User: This site on a VWA domain-containing protein from Acidobacteriota mixes acidic loops, exposed arginines and small nonpolar side chains. How does an antibody Fv cover greasy patches while accommodating both kinds of charge?

The target is: MGASLGLIALSLLLATTERAVAVVQAPDSPVRLEKLKILSTDDAPPVLIYAATNLTDNELEQFTVTVFVFNREGRLKARQVAPGRRTLEARGTKYSAMVLDVGAIDATDTFMAGVDQAQRAGSEQWWRSDLRTLAEEAAKRSLSLKPVA

The starting Fv is: VH: DVQLQESGPSLVKPSQTLSLTCSVTGDSIRNKAWSWIRKFPGNRLEYMGYVELTGYVYYNPSLKSRISITRDTSKNQYYLDLNSVTTEDTATYYCANKSGSYWGQGTLVTVSA VL: DIVLTQSPATLSVTPGNSVSLSCRASQSIKYNLHWYQQKSHESPRLLIKYKKTLQSGIPSRFSGSGSGTDFTLSINSVETEDFGMYFCQQSAEFPPTFGGGTKLEIK

Modelled complex:
Amino acid sequence: MGASLGLIALSLLLATTERAVAVVQAPDSPVRLEKLKILSTDDAPPVLIYAATNLTDNELEQFTVTVFVFNREGRLKARQVAPGRRTLEARGTKYSAMVLDVGAIDATDTFMAGVDQAQRAGSEQWWRSDLRTLAEEAAKRSLSLKPVA
Amino acid sequence: DVQLQESGPSLVKPSQTLSLTCSVTGDSIRNKAWSWIRKFPGNRLEYMGYVELTGYVYYNPSLKSRISITRDTSKNQYYLDLNSVTTEDTATYYCANKSGSYWGQGTLVTVSA
Amino acid sequence: DIVLTQSPATLSVTPGNSVSLSCRASQSIKYNLHWYQQKSHESPRLLIKYKKTLQSGIPSRFSGSGSGTDFTLSINSVETEDFGMYFCQQSAEFPPTFGGGTKLEIK
Repeated sequence: MGASLGLIALSLLLATTERAVAVVQAPDSPVRLEKLKILSTDDAPPVLIYAATNLTDNELEQFTVTVFVFNREGRLKARQVAPGRRTLEARGTKYSAMVLDVGAIDATDTFMAGVDQAQRAGSEQWWRSDLRTLAEEAAKRSLSLKPVA
Repeated sequence: DVQLQESGPSLVKPSQTLSLTCSVTGDSIRNKAWSWIRKFPGNRLEYMGYVELTGYVYYNPSLKSRISITRDTSKNQYYLDLNSVTTEDTATYYCANKSGSYWGQGTLVTVSA
Repeated sequence: DIVLTQSPATLSVTPGNSVSLSCRASQSIKYNLHWYQQKSHESPRLLIKYKKTLQSGIPSRFSGSGSGTDFTLSINSVETEDFGMYFCQQSAEFPPTFGGGTKLEIK
């Protein structure tokens, strides 16, 4: 019982909750996202935190992360794209954060995130994926499945 | 420091297309989302639309059949085209980043015969 | 579209006094309310994001508060450079919409 006041005080000071984020990713993506979570409070915009790993033997100059927000019925409410950390070394991993500017969020909303484009260092060519279609299909599948506890 | 500058005609005739350019310095336009906003006489502001980092665009439904927002990342510019204008399109047009932290100076466009 | 109603339309104040500007939304927008200042012949200047977050370079005499549908911009000890138009804007739903503005003028 002696640690209860400290834990309660810390929880009140942080005033945050974690929301799960599913990864939606094209099979050929040069970047893997992992360790995703959304930190939110009742009174401020949420923050997505994630680790991004370059799966290739080439340095990536840049890539973008897209967050999708779906309502309880699986309908897309919002989409936001932001750049990831620049200069991602071959096989390297970088941690990043992204403030979500996605409008009003309900407790029953669900989140997906993925990498939709990337550029190799020294190249004008871009890898791109139709991440929106993949996310919408994944949202439909989630409606037909129950979470495993 | 990021700076935005609108350019284009100050007078457009009815039924023509209003075309504006926003020139951005201090950052690559690939790194932000960019919007067009207009202010009518009488201080009414209207959000027209924006382009995302990937080039995908979102338009105010009230303008969807007439508006086009495009960009040229090599020139670090993005554009507004508004078709079939009427005198009701007379306004000051602003470019801005989506978060609202950077704005151009605004350009007054008058639609008149 | 979400309607934002600002009041009063005009607010006259003597420099040094404090004021509050109201913005009311037609439905809950939670924290998705932002405040802009616009002086004559200038572009809008973002003061407050997400209801209460003061933007870089904005004096601490500005503050924001509110809940759900009712929001307030407060200016402690108004200075002469504060006179001008003030707009609220919501980002809870697309398209973002603006209030009609409050003119802050010298008494």

Reply: Initially, VH CDR-H2 lies over the target's strand residues R79 and V81 to P83, while VH K98 pairs with target D101. VL meets the target loops at D43 to P45 and G103 to I105. Numbering is sequential along each chain, with no antibody scheme applied. All structures and outcomes here are computed predictions, unverified by measurement.

User: What is the expected affinity change for the VH T54M variant?

Reply: An increase, so it becomes the current lead. In CDR-H2, threonine rests against target V81 and Q117. Methionine keeps both, reaches D116 and R128, and forms a backbone hydrogen bond with R128. Its longer, flexible side chain probably fills this space better. Nearby, VH Y56 switches its hydrogen bond from target R132 to D130.

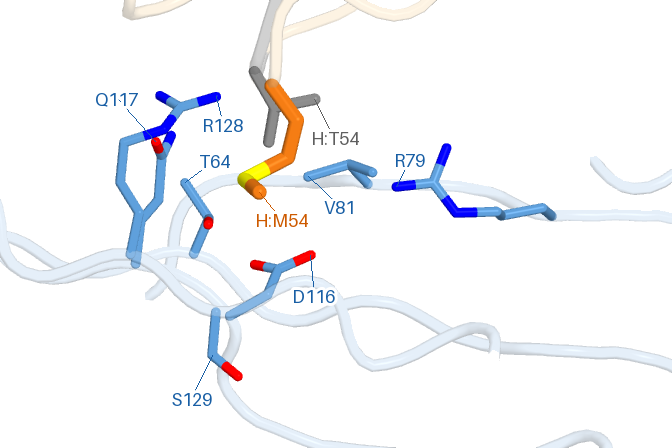
VH T54M, with the old side chain gray, the new one orange, and target residues including V81, D116, Q117 and R128 blue. Throughout, dashed lines are the polar contacts of just the one model drawn; the text goes by what most predictions agree on, which may be fewer bonds.

User: Good or bad for binding: VH R30V/E52A?

Reply: Very bad, by prediction. R30 in CDR-H1 lies against target W126, and E52 in CDR-H2 only grazes target R79 and V81. With both shortened and uncharged, the model finds no reliable placement for the Fv, so neither replacement can be singled out.

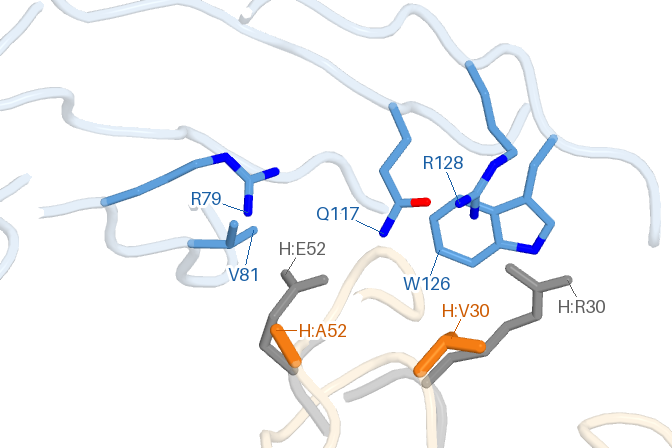
VH R30V/E52A overlaid on the earlier design's pose, near target R79, V81, W126 and R128.

User: Is VL Y31V an improvement or a regression over the current lead?

Reply: A predicted improvement, and it is carried forward. The CDR-L1 tyrosine covers target D43, A44 and P45, whereas valine touches only D43 and A44. Contacts alone do not explain the gain, though a compact side chain may settle more easily against this loop.

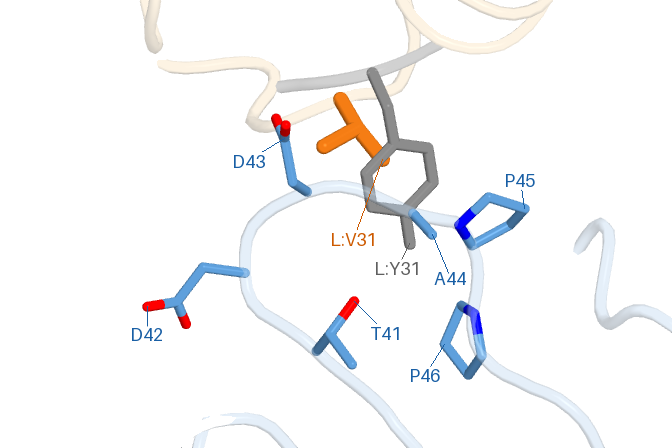
VL Y31V beside target D43, A44 and P45.

User: Is VL Y50W/A92G likely to strengthen binding?

Reply: Yes, likely, and both replacements join the current lead. In CDR-L2, tyrosine rests on target P45, while tryptophan spans P45 and V99, plausibly burying more nonpolar surface. In CDR-L3, glycine keeps alanine's backbone-to-backbone hydrogen bond with target A104. VL V31 also gains contact with P45. The credit belongs to the pair.

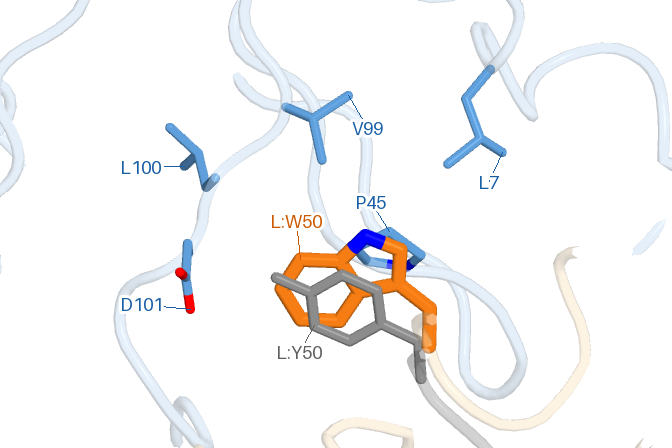
VL Y50W with target P45, V99 and D101.

User: Suppose I say VL S91P/G92S would impair recognition of the target. True?

Reply: True, it is predicted to suffer severely. S91 sits at the edge of target D101 and G103, and G92 bonds to the A104 backbone. The variant has no dependable bound arrangement. Proline restricts the backbone and serine lacks glycine's freedom, so either might distort CDR-L3.

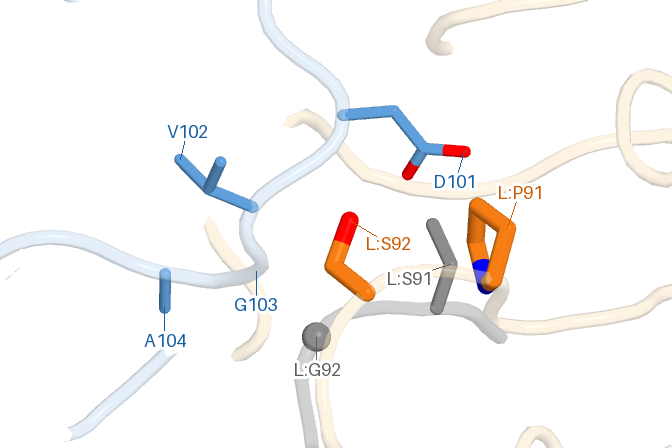
VL S91P/G92S superimposed on the earlier design's pose, beside target D101, G103 and A104.

User: How is affinity expected to change with VH Y56H and VL G92R together?

Reply: A large decrease is predicted. VH Y56 lies against target R79 and hydrogen-bonds to D130; histidine bonds to R79 instead. VL R92 presses on target G103 and A104 but loses glycine's backbone bond. The hydrogen bonds from VL K30 to target I105 and VH L53 to target Q117 also disappear. New bonds elsewhere apparently fail to compensate, and the cause could lie in either chain.

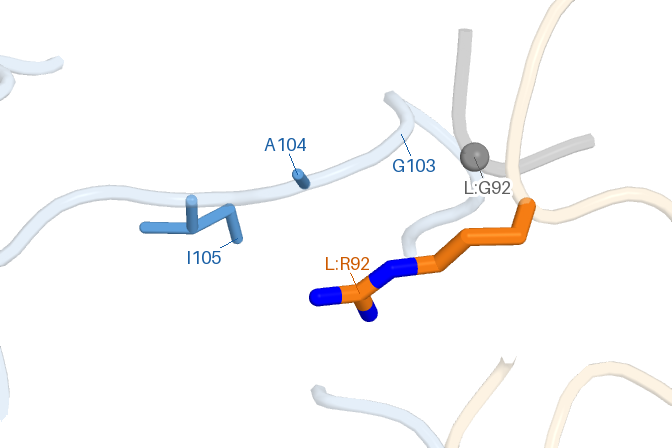
VL G92R against target G103, A104 and I105.

User: Is VH R30Y good or bad for binding?

Reply: Bad, in the model. In the current lead, arginine lies against target W126 and hydrogen-bonds to Q117, despite the like charge of target R128 nearby. Tyrosine merely brushes R128, and the VH L53 backbone bond to Q117 goes too. Arginine's contacts seem to outweigh any repulsion.

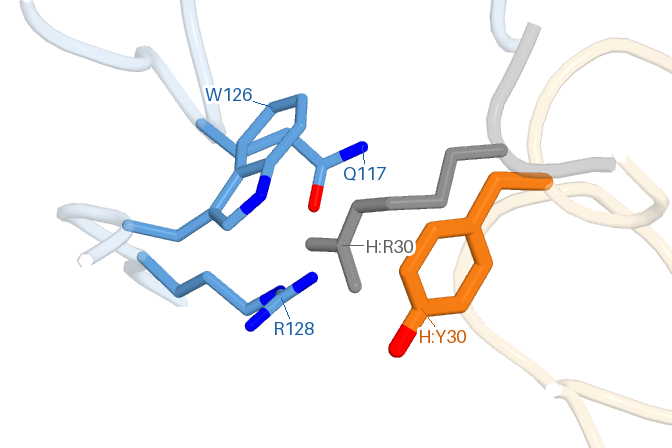
VH R30Y near target Q117, W126 and R128.

User: Would VH L53I be a step forward or back?

Reply: A step back for predicted binding. This CDR-H2 leucine touches target T64, V81, A82 and P83, and its backbone bonds to Q117. Isoleucine retains only V81. The two are equally large, so branching closer to the backbone probably gives the wrong shape for this strand surface.

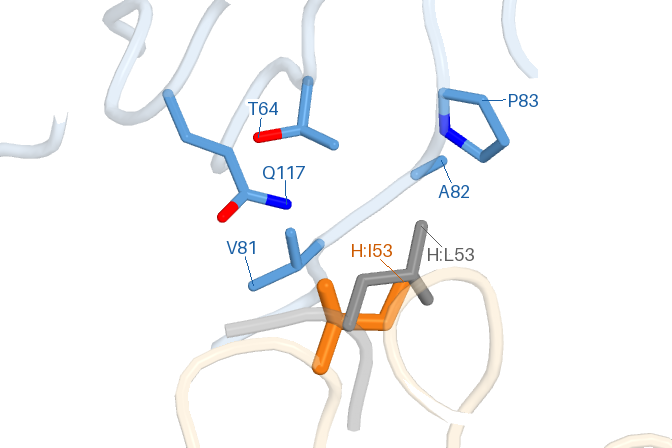
VH L53I with target T64, V81, A82, P83 and Q117.

User: Is VL V31M likely to tighten binding?

Reply: No, it probably weakens it. Methionine keeps valine's contacts with target D43, A44 and P45 and adds D42, yet fares worse. As with the original tyrosine, extra reach brings no benefit, which suggests that this loop prefers a compact neighbor.

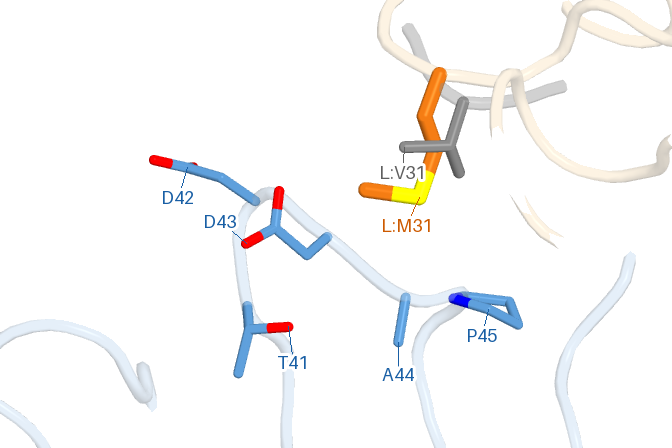
VL V31M along target D42, D43, A44 and P45.

User: True or false: VL N32S would impair recognition?

Reply: True, according to the prediction. The CDR-L1 asparagine rests against target G103, while serine makes no lasting contact, and VL K30 slips off target A104. Glycine offers no side chain to meet, so serine may be too short to reach the loop.

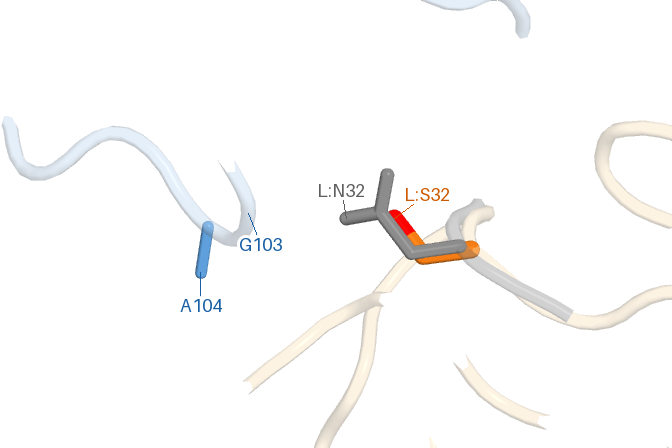
VL N32S beside target G103 and A104.

User: What affinity change should I expect from VH N31I/M54S?

Reply: A large predicted drop. Position 31 in CDR-H1 only skims target Q62 and P83 with either residue. Serine at 54 keeps the backbone bond to target R128 but gives up methionine's packing against V81, D116 and Q117. VH K98 also trades its salt bridge with target D101 for a bond to that residue's backbone. Lost packing would fit the earlier gain from T54M, although N31I may contribute.

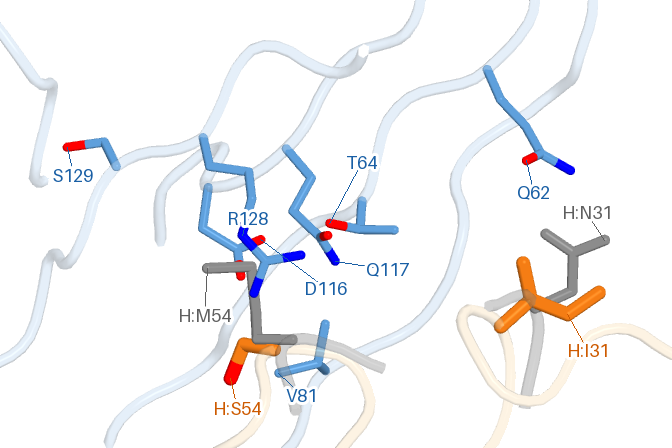
VH N31I/M54S among target Q62, V81, D116, Q117 and R128.

User: Good or bad for binding: VH E52Y?

Reply: Computed to be very bad. Glutamate sits against target V81, and with tyrosine the model cannot settle on a complex. The ring may crowd CDR-H2, or removing a negative charge near target R79 may be costly.

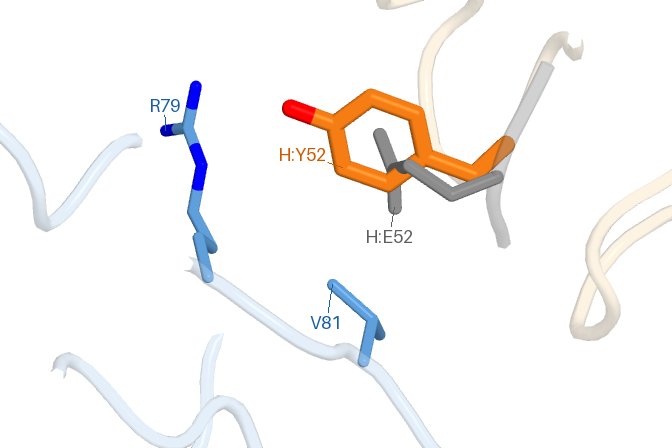
VH E52Y placed on the earlier design's pose, next to target R79 and V81.

User: Does VH E52D improve on the current lead or fall behind it?

Reply: It improves predicted binding and becomes the current lead. Aspartate touches target V81 just as glutamate does, so the contacts offer no explanation. Keeping the charge on a shorter side chain may suit a confined spot, consistent with the poor showing of both variants that are uncharged here.

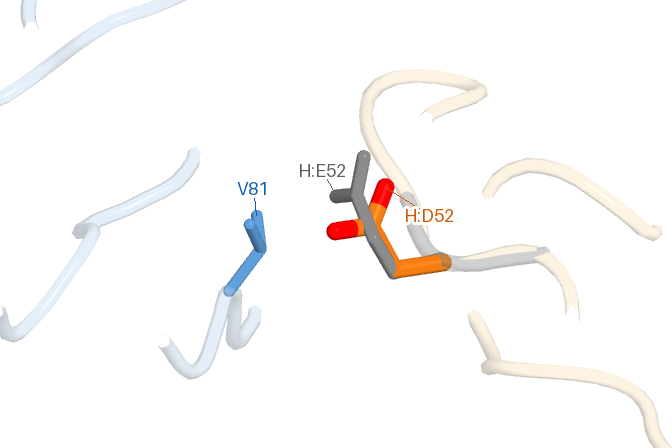
VH E52D against target V81.

User: Is VL V31A/S91R likely to strengthen binding?

Reply: No, it is probably neutral, so the current lead stays. Alanine keeps target D43 and A44 but loses P45. Arginine turns serine's marginal contact into a salt bridge with target D101, and VL K30 gains one with target D42. Gains and losses may cancel, but the separate effects are unknown.

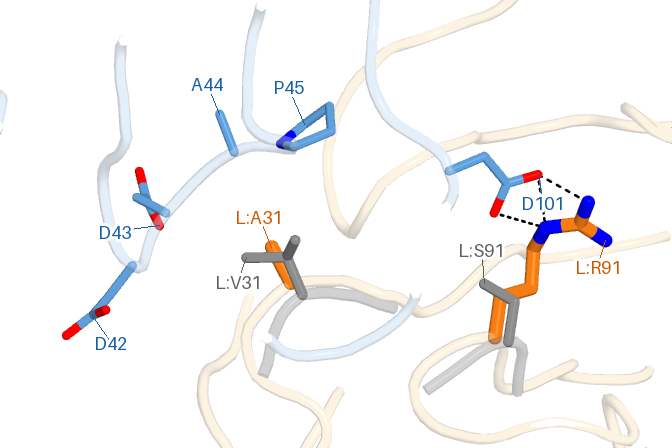
VL V31A/S91R with target D43, A44, P45 and D101.

User: And if I claim that VL N32D would impair recognition?

Reply: The prediction agrees. Aspartate is about the size of asparagine, yet it too loses steady contact with target G103. Length therefore seems insufficient, and a negative charge may be unwelcome on a loop that carries target D101.

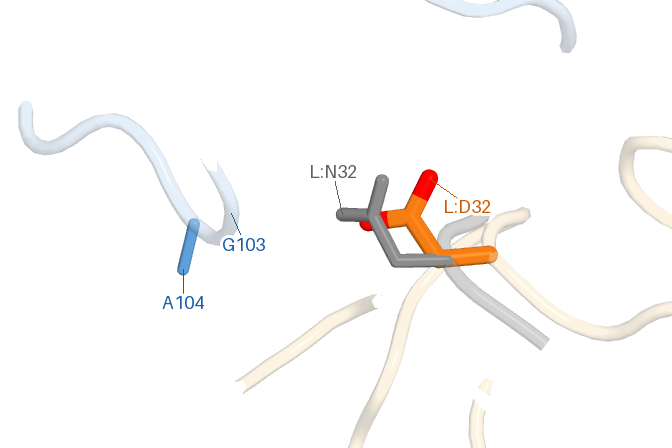
VL N32D near target G103 and A104.

User: What is the expected affinity change for VH Y50W?

Reply: None to speak of, and it is not kept. This CDR-H2 tyrosine hardly reaches target R79, and tryptophan has no consistent target contact. VL W50 picks up contact with target D101, to no evident benefit. VH position 50 appears peripheral.

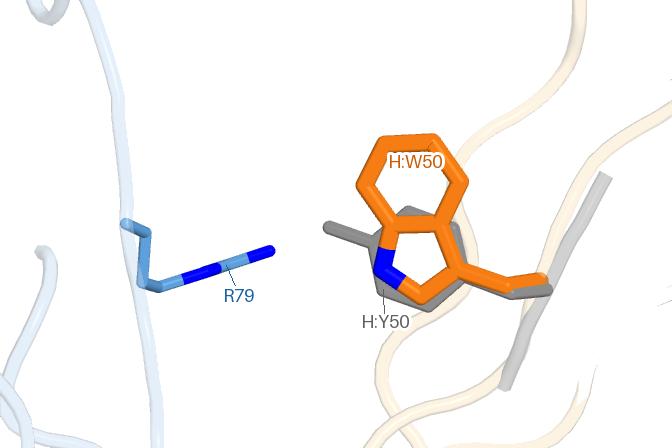
VH Y50W near target R79.

User: Which design comes out best overall?

Reply: The one with VH E52D/T54M and VL Y31V/Y50W/A92G. It is predicted to bind far better than the start, with a confidently modelled interface.

Its sequence is: VH: DVQLQESGPSLVKPSQTLSLTCSVTGDSIRNKAWSWIRKFPGNRLEYMGYVDLMGYVYYNPSLKSRISITRDTSKNQYYLDLNSVTTEDTATYYCANKSGSYWGQGTLVTVSA VL: DIVLTQSPATLSVTPGNSVSLSCRASQSIKVNLHWYQQKSHESPRLLIKWKKTLQSGIPSRFSGSGSGTDFTLSINSVETEDFGMYFCQQSGEFPPTFGGGTKLEIK

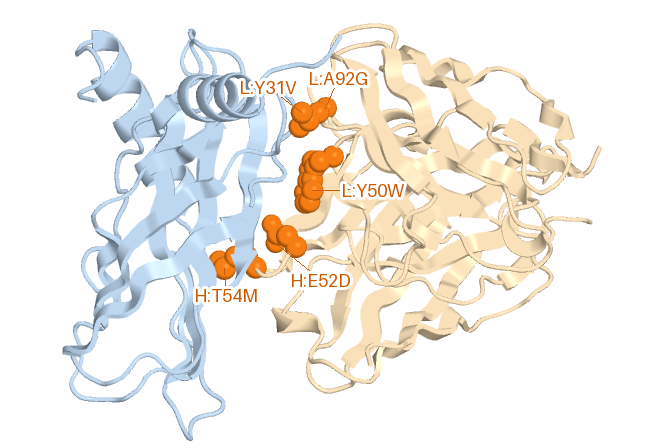
The whole final complex, with the target pale blue, the Fv pale orange and the side chains that differ from the start as orange spheres.

User: So what does this target want from a binder?

Reply: The predictions favor well-shaped packing around target V81, with leucine at VH 53, methionine at VH 54 and a short acid at VH 52. They also favor arginine at VH 30 against target W126. On VL, they prefer compact valine at 31 and neutral asparagine at 32. Tryptophan at VL 50, over target P45 and V99, is favored together with glycine at VL 92, whose backbone bonds to target A104.

Around these, the best model keeps salt bridges from VL K51 and K52 to target D43 and from VH K98 to target D101, plus hydrogen bonds from VH Y56 to target D130 and VH Y58 to target R79. Their individual worth is untested.

The predictions argue against tyrosine at VH 30 or 52, isoleucine at VH 53, long or bulky residues at VL 31, and serine or aspartate at VL 32. Replacing VL G92 or shortening VH M54 also looks risky, though that evidence comes from paired replacements.